The site on this target asks a binder to satisfy two kinds of surface at once. Greasy and aromatic side chains (Phe17, Val87, Phe107, Phe110, Leu112, Val113) want non-polar partners. Close by lie an exposed strand edge around Leu112 to Lys114, with backbone groups free to hydrogen-bond, and a polar loop at Ala36, Asn37 and Ser38. The target is a DUF4773 domain-containing protein from Cerambycidae, the longhorn beetles, and the sequence shown may be one domain of it. All structures and binding effects described here are computed predictions, not measurements.

Target sequence: MNTGKAGQRTSSRYITFNGCRCNGLQCDCCVGIDLANSPHHEVCLIIQIIPNEVTLKGTIRLDGNDIYTGQLDPSVAPVCLPPLPSVCLAINHVDLQKRQACTKLTFVVFTLVKFPCIGQQNGQLVVEANTYV

The binder is a 63-residue minibinder. Its first helix and first strand make most of the contacts, and its second helix gathers around the target's Phe110.

Starting binder, the first parent sequence: QTYTIEQLKIMIEFIEDLMEAGVFEIVEDGGAEAHFPSPDTRKKMSYLRAYLKRQLREAEEAQ

In silico complex, binder last:
Amino acid sequence: MNTGKAGQRTSSRYITFNGCRCNGLQCDCCVGIDLANSPHHEVCLIIQIIPNEVTLKGTIRLDGNDIYTGQLDPSVAPVCLPPLPSVCLAINHVDLQKRQACTKLTFVVFTLVKFPCIGQQNGQLVVEANTYV
Amino acid sequence: QTYTIEQLKIMIEFIEDLMEAGVFEIVEDGGAEAHFPSPDTRKKMSYLRAYLKRQLREAEEAQ
Repeated sequence: MNTGKAGQRTSSRYITFNGCRCNGLQCDCCVGIDLANSPHHEVCLIIQIIPNEVTLKGTIRLDGNDIYTGQLDPSVAPVCLPPLPSVCLAINHVDLQKRQACTKLTFVVFTLVKFPCIGQQNGQLVVEANTYV
Repeated sequence: QTYTIEQLKIMIEFIEDLMEAGVFEIVEDGGAEAHFPSPDTRKKMSYLRAYLKRQLREAEEAQ
């Protein structure tokens, strides 16, 4: 039975979840994507606090190549992953005052993967236990 | 936009996996939790799947 609720653990046959790792002013969140009709791909979202700036810097790394780097704000458009048609990393929520960002991987208009929110605590980035919907 | 046969196969694989397995939420320790879409969302996924399968058939017949 598929009970699709928060708090129930499962595994995916096509997505490898590596979690988010935060160290000081930076967090890296990565997933691997393995489809029968595509080579393996790894996509990482790297979120950074830049000292003396109010914003968060976001970098998207696809198969080791940085395909996007910029400031995270509510107006940032989804960044699509060319080898995976219509698959994009999108901002689900950003709050610059709290230095909080929540992102997701989408296919067309559908969410594939929802990443944990990354937020600030005591001047450092942490993974937040709750995700923004 | 026009997708290649290879792209269409990838897209069909994604939509079928979404309909079967649901949306994955990554949690703090790197695990994942599945969340199934509403019936209305599943209906939209089914329409997209049917569209993509028609596009694939037409592309394969044209080569």

The first candidate puts glutamine in place of Glu28, a loop residue that packs against the target's Ala129. The interaction between the target and this variant is predicted to be unaffected. Gln28 leaves Ala129 and only grazes Phe17. The swap removes a charge but keeps the size, which may be why little changes. Glu28 stays.

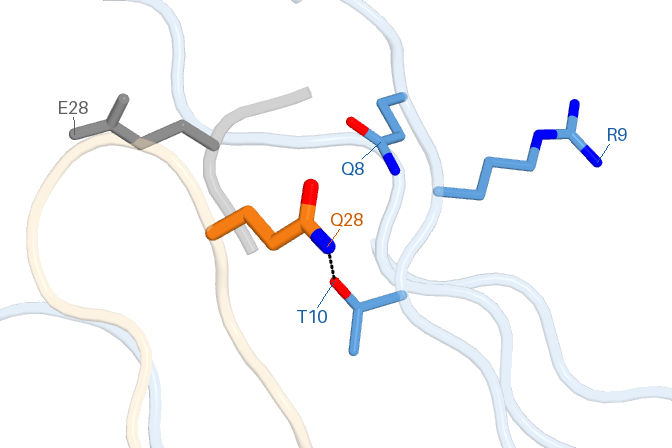
Glutamine in place of Glu28, old side chain gray and new one orange, near the target's Gln8, Arg9 and Thr10 in blue. Throughout, dashed lines are the polar contacts of just the one model drawn; the text goes by what most predictions agree on, which may be fewer bonds.

The next candidate places histidine at Phe14. This helix 1 residue sits in the greasy heart of the site, touching the target's Tyr14, Leu35, Leu84, Val87, Phe107 and Leu112. For binding to the target, the mutation is predicted to be detrimental. His14 keeps Leu35 and Phe107 and hydrogen-bonds to Ser38 and the backbone of Ala36, but the whole pose shifts and Tyr3 loses its contacts with Pro85 and Ser86. A polar ring probably suits this non-polar pocket poorly. Phe14 stays.

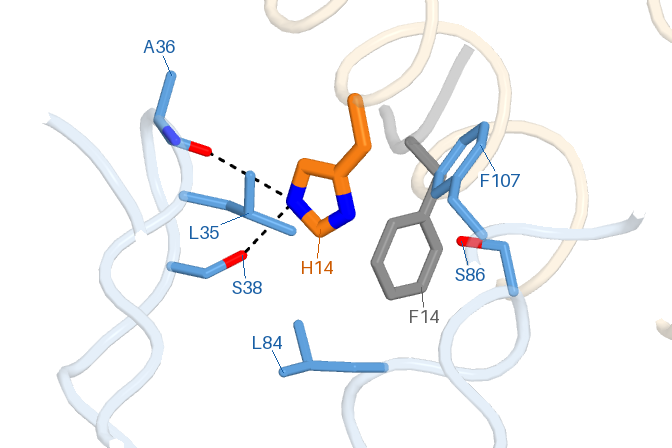
Histidine in place of Phe14, with the target's Leu35, Ala36, Ser38, Leu84, Ser86 and Phe107.

Alanine in place of Val27 comes next, on strand 1, where the valine has no steady contact with the target. Set against the parent sequence, the predicted binding advantage goes to the variant. Ala27 makes only a faint contact with Pro116, so the contacts do not explain the gain. Ala27 is carried forward.

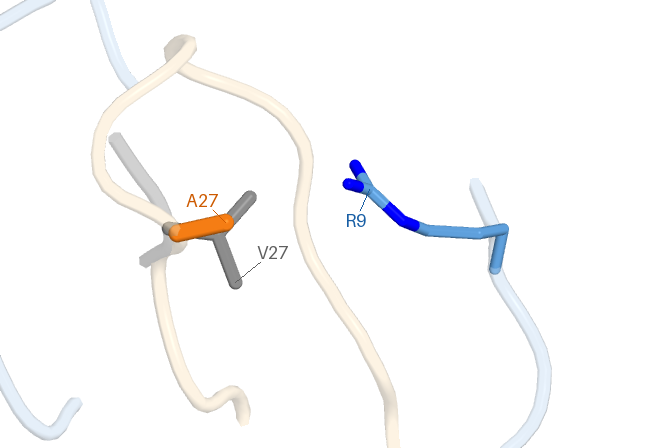
Alanine in place of Val27, with the target's Arg9.

Two neighbouring mutations follow together: phenylalanine for Ile26 and glycine for Ala27. Ile26 packs on the target's Phe17, Val113 and Pro116 and shares backbone hydrogen bonds with Lys114; Ala27 just reaches Pro116. The double mutant should, by prediction, bind the target less avidly than the parent sequence. Phe26 reaches Thr10 but loses Pro116 and the backbone pairing with Lys114, and that lost pairing is a plausible cause. Neither mutation can be blamed alone, and neither is kept.

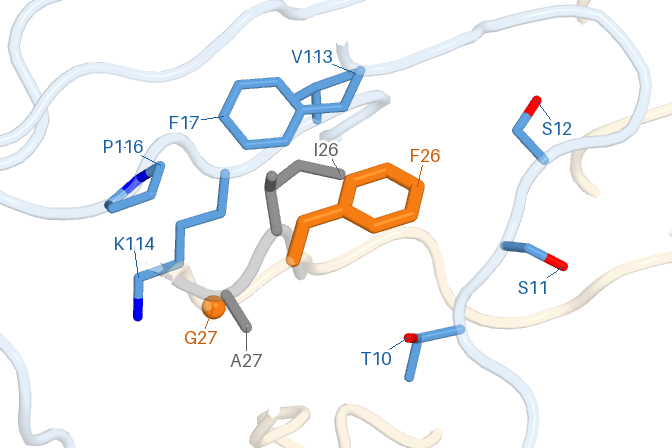
Phenylalanine in place of Ile26 and glycine in place of Ala27, with the target's Thr10, Ser11, Ser12, Phe17, Val113, Lys114 and Pro116.

The next candidate carries three mutations: isoleucine for Phe14, histidine for Asp17 and aspartate for Gly30. Phe14 fills the pocket described above, Asp17 packs on the target's Tyr14, and Gly30 hardly meets Phe17. If all three are introduced into the binder, binding to the target is predicted to improve. Ile14 keeps Leu35, Phe107 and Leu112 but gives up Tyr14, Leu84 and Val87; His17 still packs on Tyr14, and Asp30 now packs on Phe17. That last contact may help, but the trio cannot be separated. All three are carried forward.

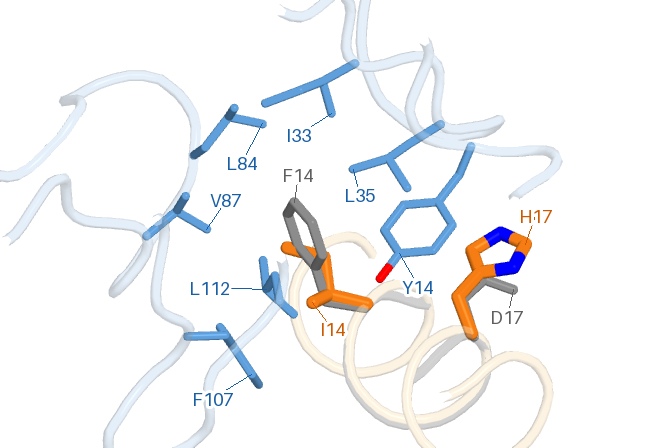
Isoleucine in place of Phe14 and histidine in place of Asp17, with the target's Tyr14, Ile33, Leu35, Leu84, Val87, Phe107 and Leu112.

Glycine in place of Ala27 is now tried by itself. The alanine makes only its faint contact with the target's Pro116. Where this mutation is made, the binder's predicted affinity is preserved. Gly27 has no steady contact at all, and since so little was there to lose, the result is unsurprising. Ala27 stays.

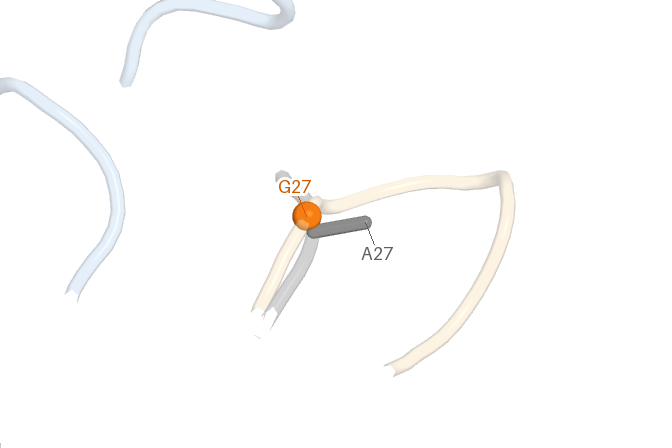
Glycine in place of Ala27, with no target residue close enough to be drawn.

Phenylalanine in place of Ile26 also gets its own test, against the same packing on Phe17, Val113 and Pro116 and the same pairing with Lys114. The interaction with the target is predicted to be unaffected. Phe26 keeps all of these and adds Ile15, while Glu28 loses Glu128 and Ala129 and Asp30 loses Phe17. The larger non-polar surface may offset those losses. Ile26 stays.

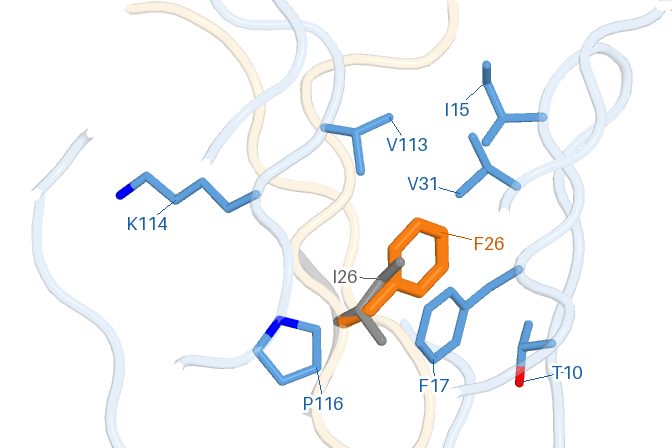
Phenylalanine in place of Ile26, with the target's Thr10, Ile15, Phe17, Val31, Val113, Lys114 and Pro116.

Lysine in place of Glu13 reverses a charge on helix 1. The glutamate packs on the target's Leu35 and Ala36, and its side chain hydrogen-bonds to Asn37 and to the backbone of Ala36 and Asn37. For binding to the target, this mutation is predicted to be detrimental. Lys13 bonds to the backbone of Ala36 and to Ser38, but the bonds to Asn37 vanish, and nearby Lys9 and Ile10 lose contacts with the loop. The lost polar network is the likely reason. Glu13 stays.

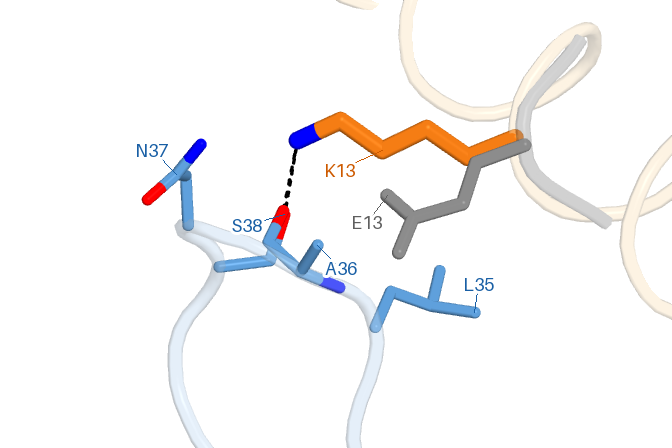
Lysine in place of Glu13, with the target's Leu35, Ala36, Asn37 and Ser38.

The next candidate pairs methionine for His17, which packs on the target's Tyr14, with tryptophan for Ile26, in its usual place against Phe17, Val113 and Pro116. Against the parent sequence, predicted binding is a tie. Met17 adds Ile15 to Tyr14. Trp26 also gains Ile15 and a backbone hydrogen bond to Tyr132, but loses Pro116 and the pairing with Lys114. Gains and losses seem to balance, and neither mutation is kept.

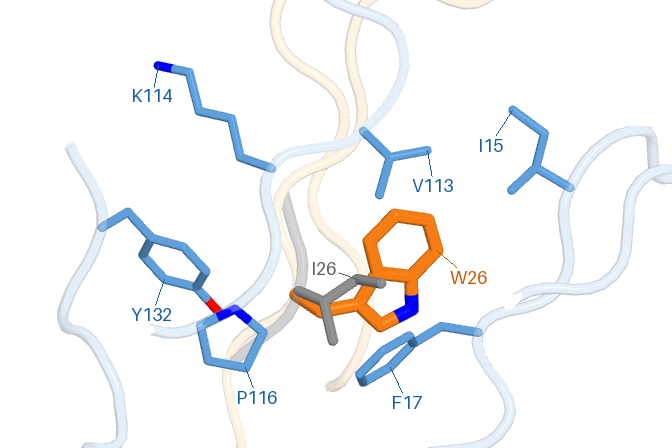
Tryptophan in place of Ile26, with the target's Ile15, Phe17, Val113, Lys114, Pro116 and Tyr132.

Lysine for Ile14 and phenylalanine for Val23 arrive together. Ile14 packs on the target's Leu35, Phe107 and Leu112, and Val23 on Thr111. This double mutant should, by prediction, bind the target far less avidly than the parent sequence. The model cannot place either new residue reliably, so there are no contacts to read. A positive charge among greasy side chains is a likely culprit, though Phe23 is not cleared. Both mutations are dropped.

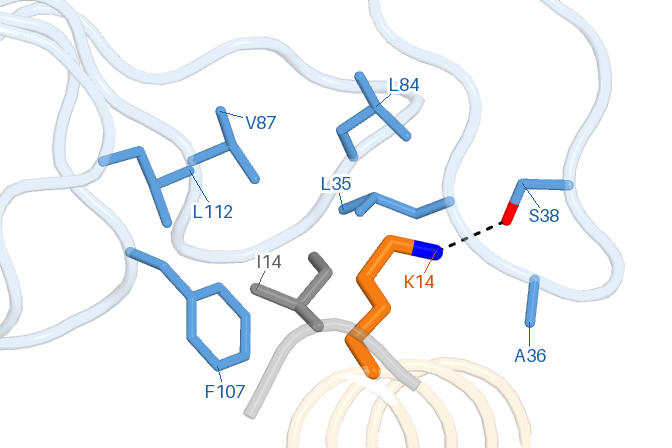
Lysine in place of Ile14, with the target's Leu35, Ala36, Ser38, Leu84, Val87, Phe107 and Leu112.

Strand 1 then takes leucine for Phe24 and valine for Glu25. Phe24 packs on the target's Ser11 and Ser12 and pairs through its backbone with Leu112 and Lys114; Glu25 forms a salt bridge with Lys114 and a hydrogen bond to Thr131. If both mutations are introduced, binding to the target is predicted to improve. Leu24 keeps the backbone pairing and packs on Ile15 and Val113, while Val25 retains only packing on Lys114. Better non-polar matching at Leu24 may outweigh the lost salt bridge, though the two are not tested apart. Both are carried forward.

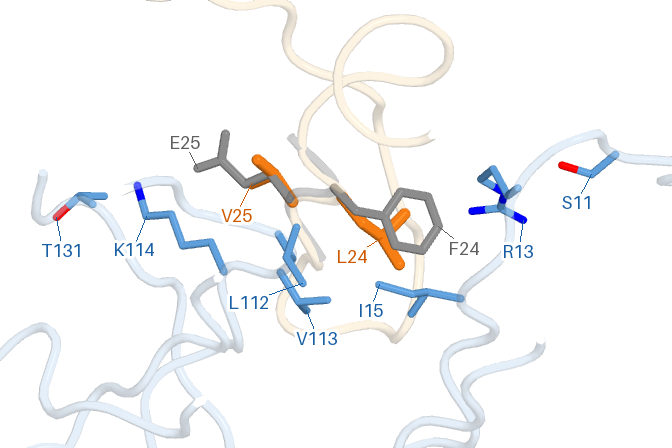
Leucine in place of Phe24 and valine in place of Glu25, with the target's Ser11, Arg13, Ile15, Leu112, Val113, Lys114 and Thr131.

Leucine in place of Ile10 is a gentle change on helix 1, where the isoleucine packs on the target's Asn37, Ser38 and Pro85. Where it is made, predicted affinity is preserved. Leu10 keeps those contacts and adds Leu35, while Lys9 lets go of Asn37. The two side chains are equal in size and equally non-polar, which fits the result. Ile10 stays.

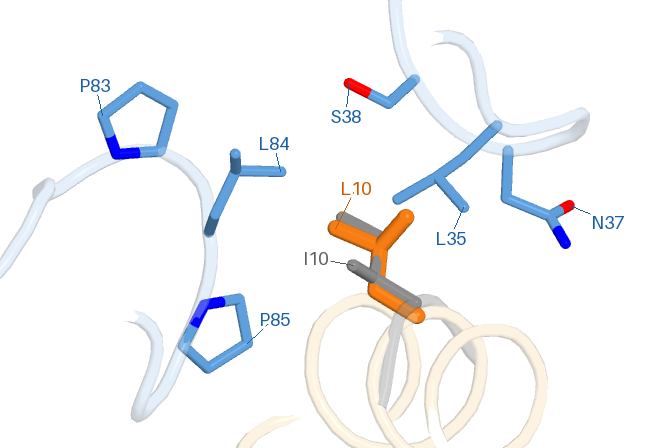
Leucine in place of Ile10, with the target's Leu35, Asn37, Ser38, Pro83, Leu84 and Pro85.

Methionine for Ile14 is combined with phenylalanine for Ile26. The first isoleucine touches the target's Leu35, Phe107 and Leu112; the second holds Phe17, Val113, Pro116 and the pairing with Lys114. The interaction between the target and this variant is predicted to suffer. Met14 trades Leu35 for Tyr14, Phe26 gains Ile15, and Leu24 and Asp30 lose Val113 and Phe17 respectively. Phe26 alone was neutral in an earlier parent sequence, so suspicion leans towards Met14 without settling there. Both isoleucines stay.

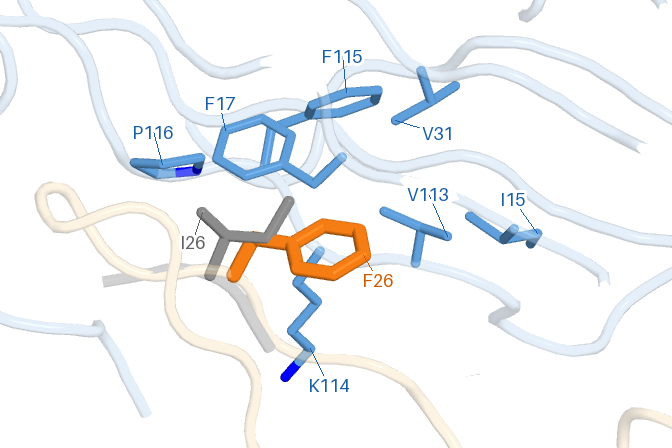
Phenylalanine in place of Ile26, with the target's Ile15, Phe17, Val31, Val113, Lys114, Phe115 and Pro116.

Three mutations come next: serine for Glu13, arginine for Glu28 and glutamate for Ala32. Glu13 holds the loop from Leu35 to Asn37, Glu28 packs on the target's Val127, Glu128 and Ala129, and Ala32 has no steady contact. For binding to the target, the combination is predicted to be severely detrimental. Ser13 keeps some hydrogen bonding to Ala36 and Asn37 but loses Leu35; Arg28 merely brushes Asn130, and Glu32 brushes Phe17. The shorter Ser13 and the displaced residue 28 may both contribute, but the contacts do not apportion the damage. None is kept.

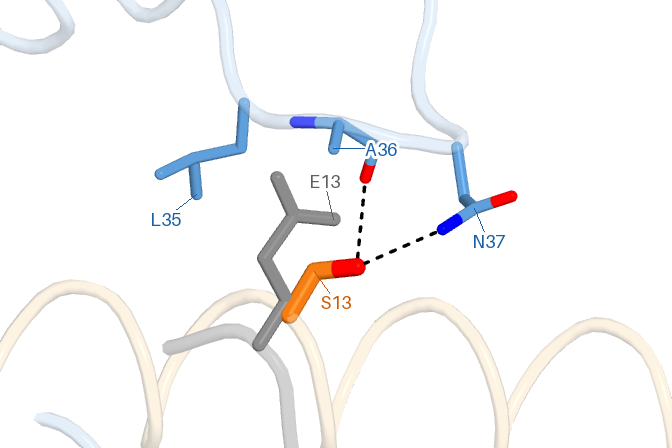
Serine in place of Glu13, with the target's Leu35, Ala36 and Asn37.

Alanine in place of Val23 trims a strand 1 side chain that packs on the target's Thr111. Against the parent sequence, predicted binding is a tie. Ala23 still meets Thr111, although Leu48 loses Phe110. The valine's extra bulk apparently contributes little here. Val23 stays.

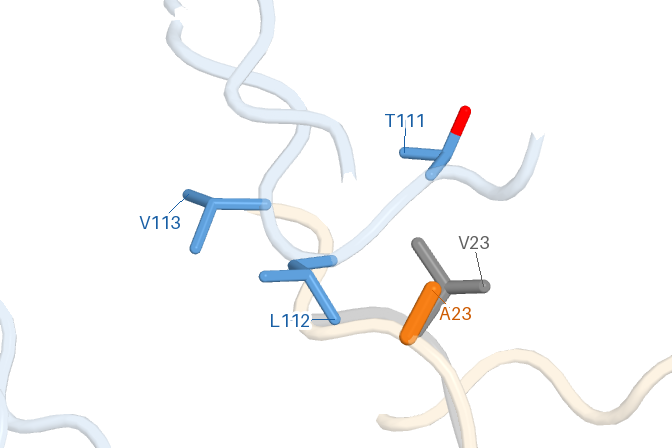
Alanine in place of Val23, with the target's Thr111, Leu112 and Val113.

Glutamate for Leu24 is paired with aspartate for Glu28. Leu24 packs on the target's Ile15 and Val113 and pairs with Leu112 and Lys114; Glu28 packs on Val127, Glu128 and Ala129. The double mutant should, by prediction, bind the target less avidly than the parent sequence. Glu24 keeps the backbone pairing and Val113 but loses Ile15, and Asp28 only skims Phe17 and Pro116. A charge facing non-polar Ile15 and Val113 is a plausible cost, though Asp28 may share the blame. Neither is kept.

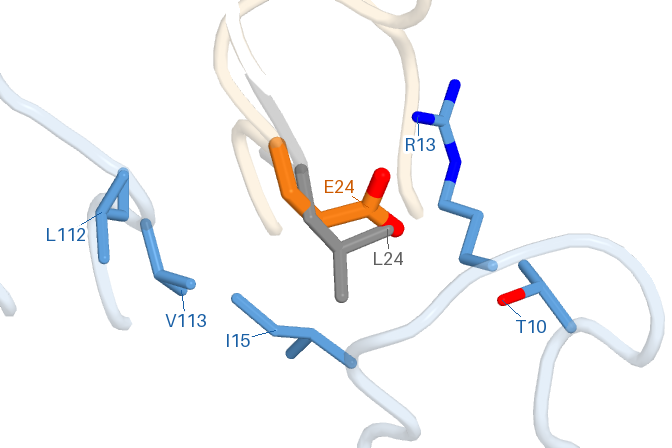
Glutamate in place of Leu24, with the target's Thr10, Arg13, Ile15, Leu112 and Val113.

The overall best is therefore the parent sequence with Ile14, His17, Leu24, Val25, Ala27 and Asp30. It is predicted to bind far better than the starting binder.

Final binder: QTYTIEQLKIMIEIIEHLMEAGVLVIAEDDGAEAHFPSPDTRKKMSYLRAYLKRQLREAEEAQ

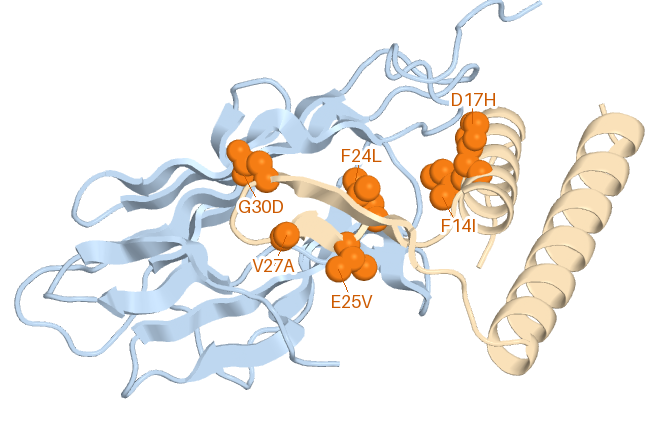
The whole final complex, target pale blue and binder pale orange, with the side chains that differ from the start as orange spheres.

What this target wants, as far as the predictions go, is a non-polar core with a few well-placed polar contacts. Position 14 faces Leu35, Phe107 and Leu112, and the predictions favor isoleucine there: histidine does worse than the original phenylalanine, and lysine and methionine appear only in losing pairs. Position 24 favors leucine against Ile15 and Val113, with glutamate a poor prospect, though every test there came with a partner. Position 26 needs a sizeable non-polar side chain; phenylalanine serves about as well as isoleucine. Position 13 favors glutamate, whose hydrogen bonds hold the Ala36 and Asn37 loop, and lysine there is best avoided.

Other positions are more forgiving. Leucine at 10, alanine at 23 and glycine at 27 are all predicted to be neutral. At 28, glutamine is tolerated in the starting binder, while arginine and aspartate occur only in losing combinations. Thr41, Lys44, Met45 and Leu48 on the second helix surround Phe110 but remain untested. The predictions favor keeping charge out of the greasy centre and leaving the strand pairing with Leu112 and Lys114 intact.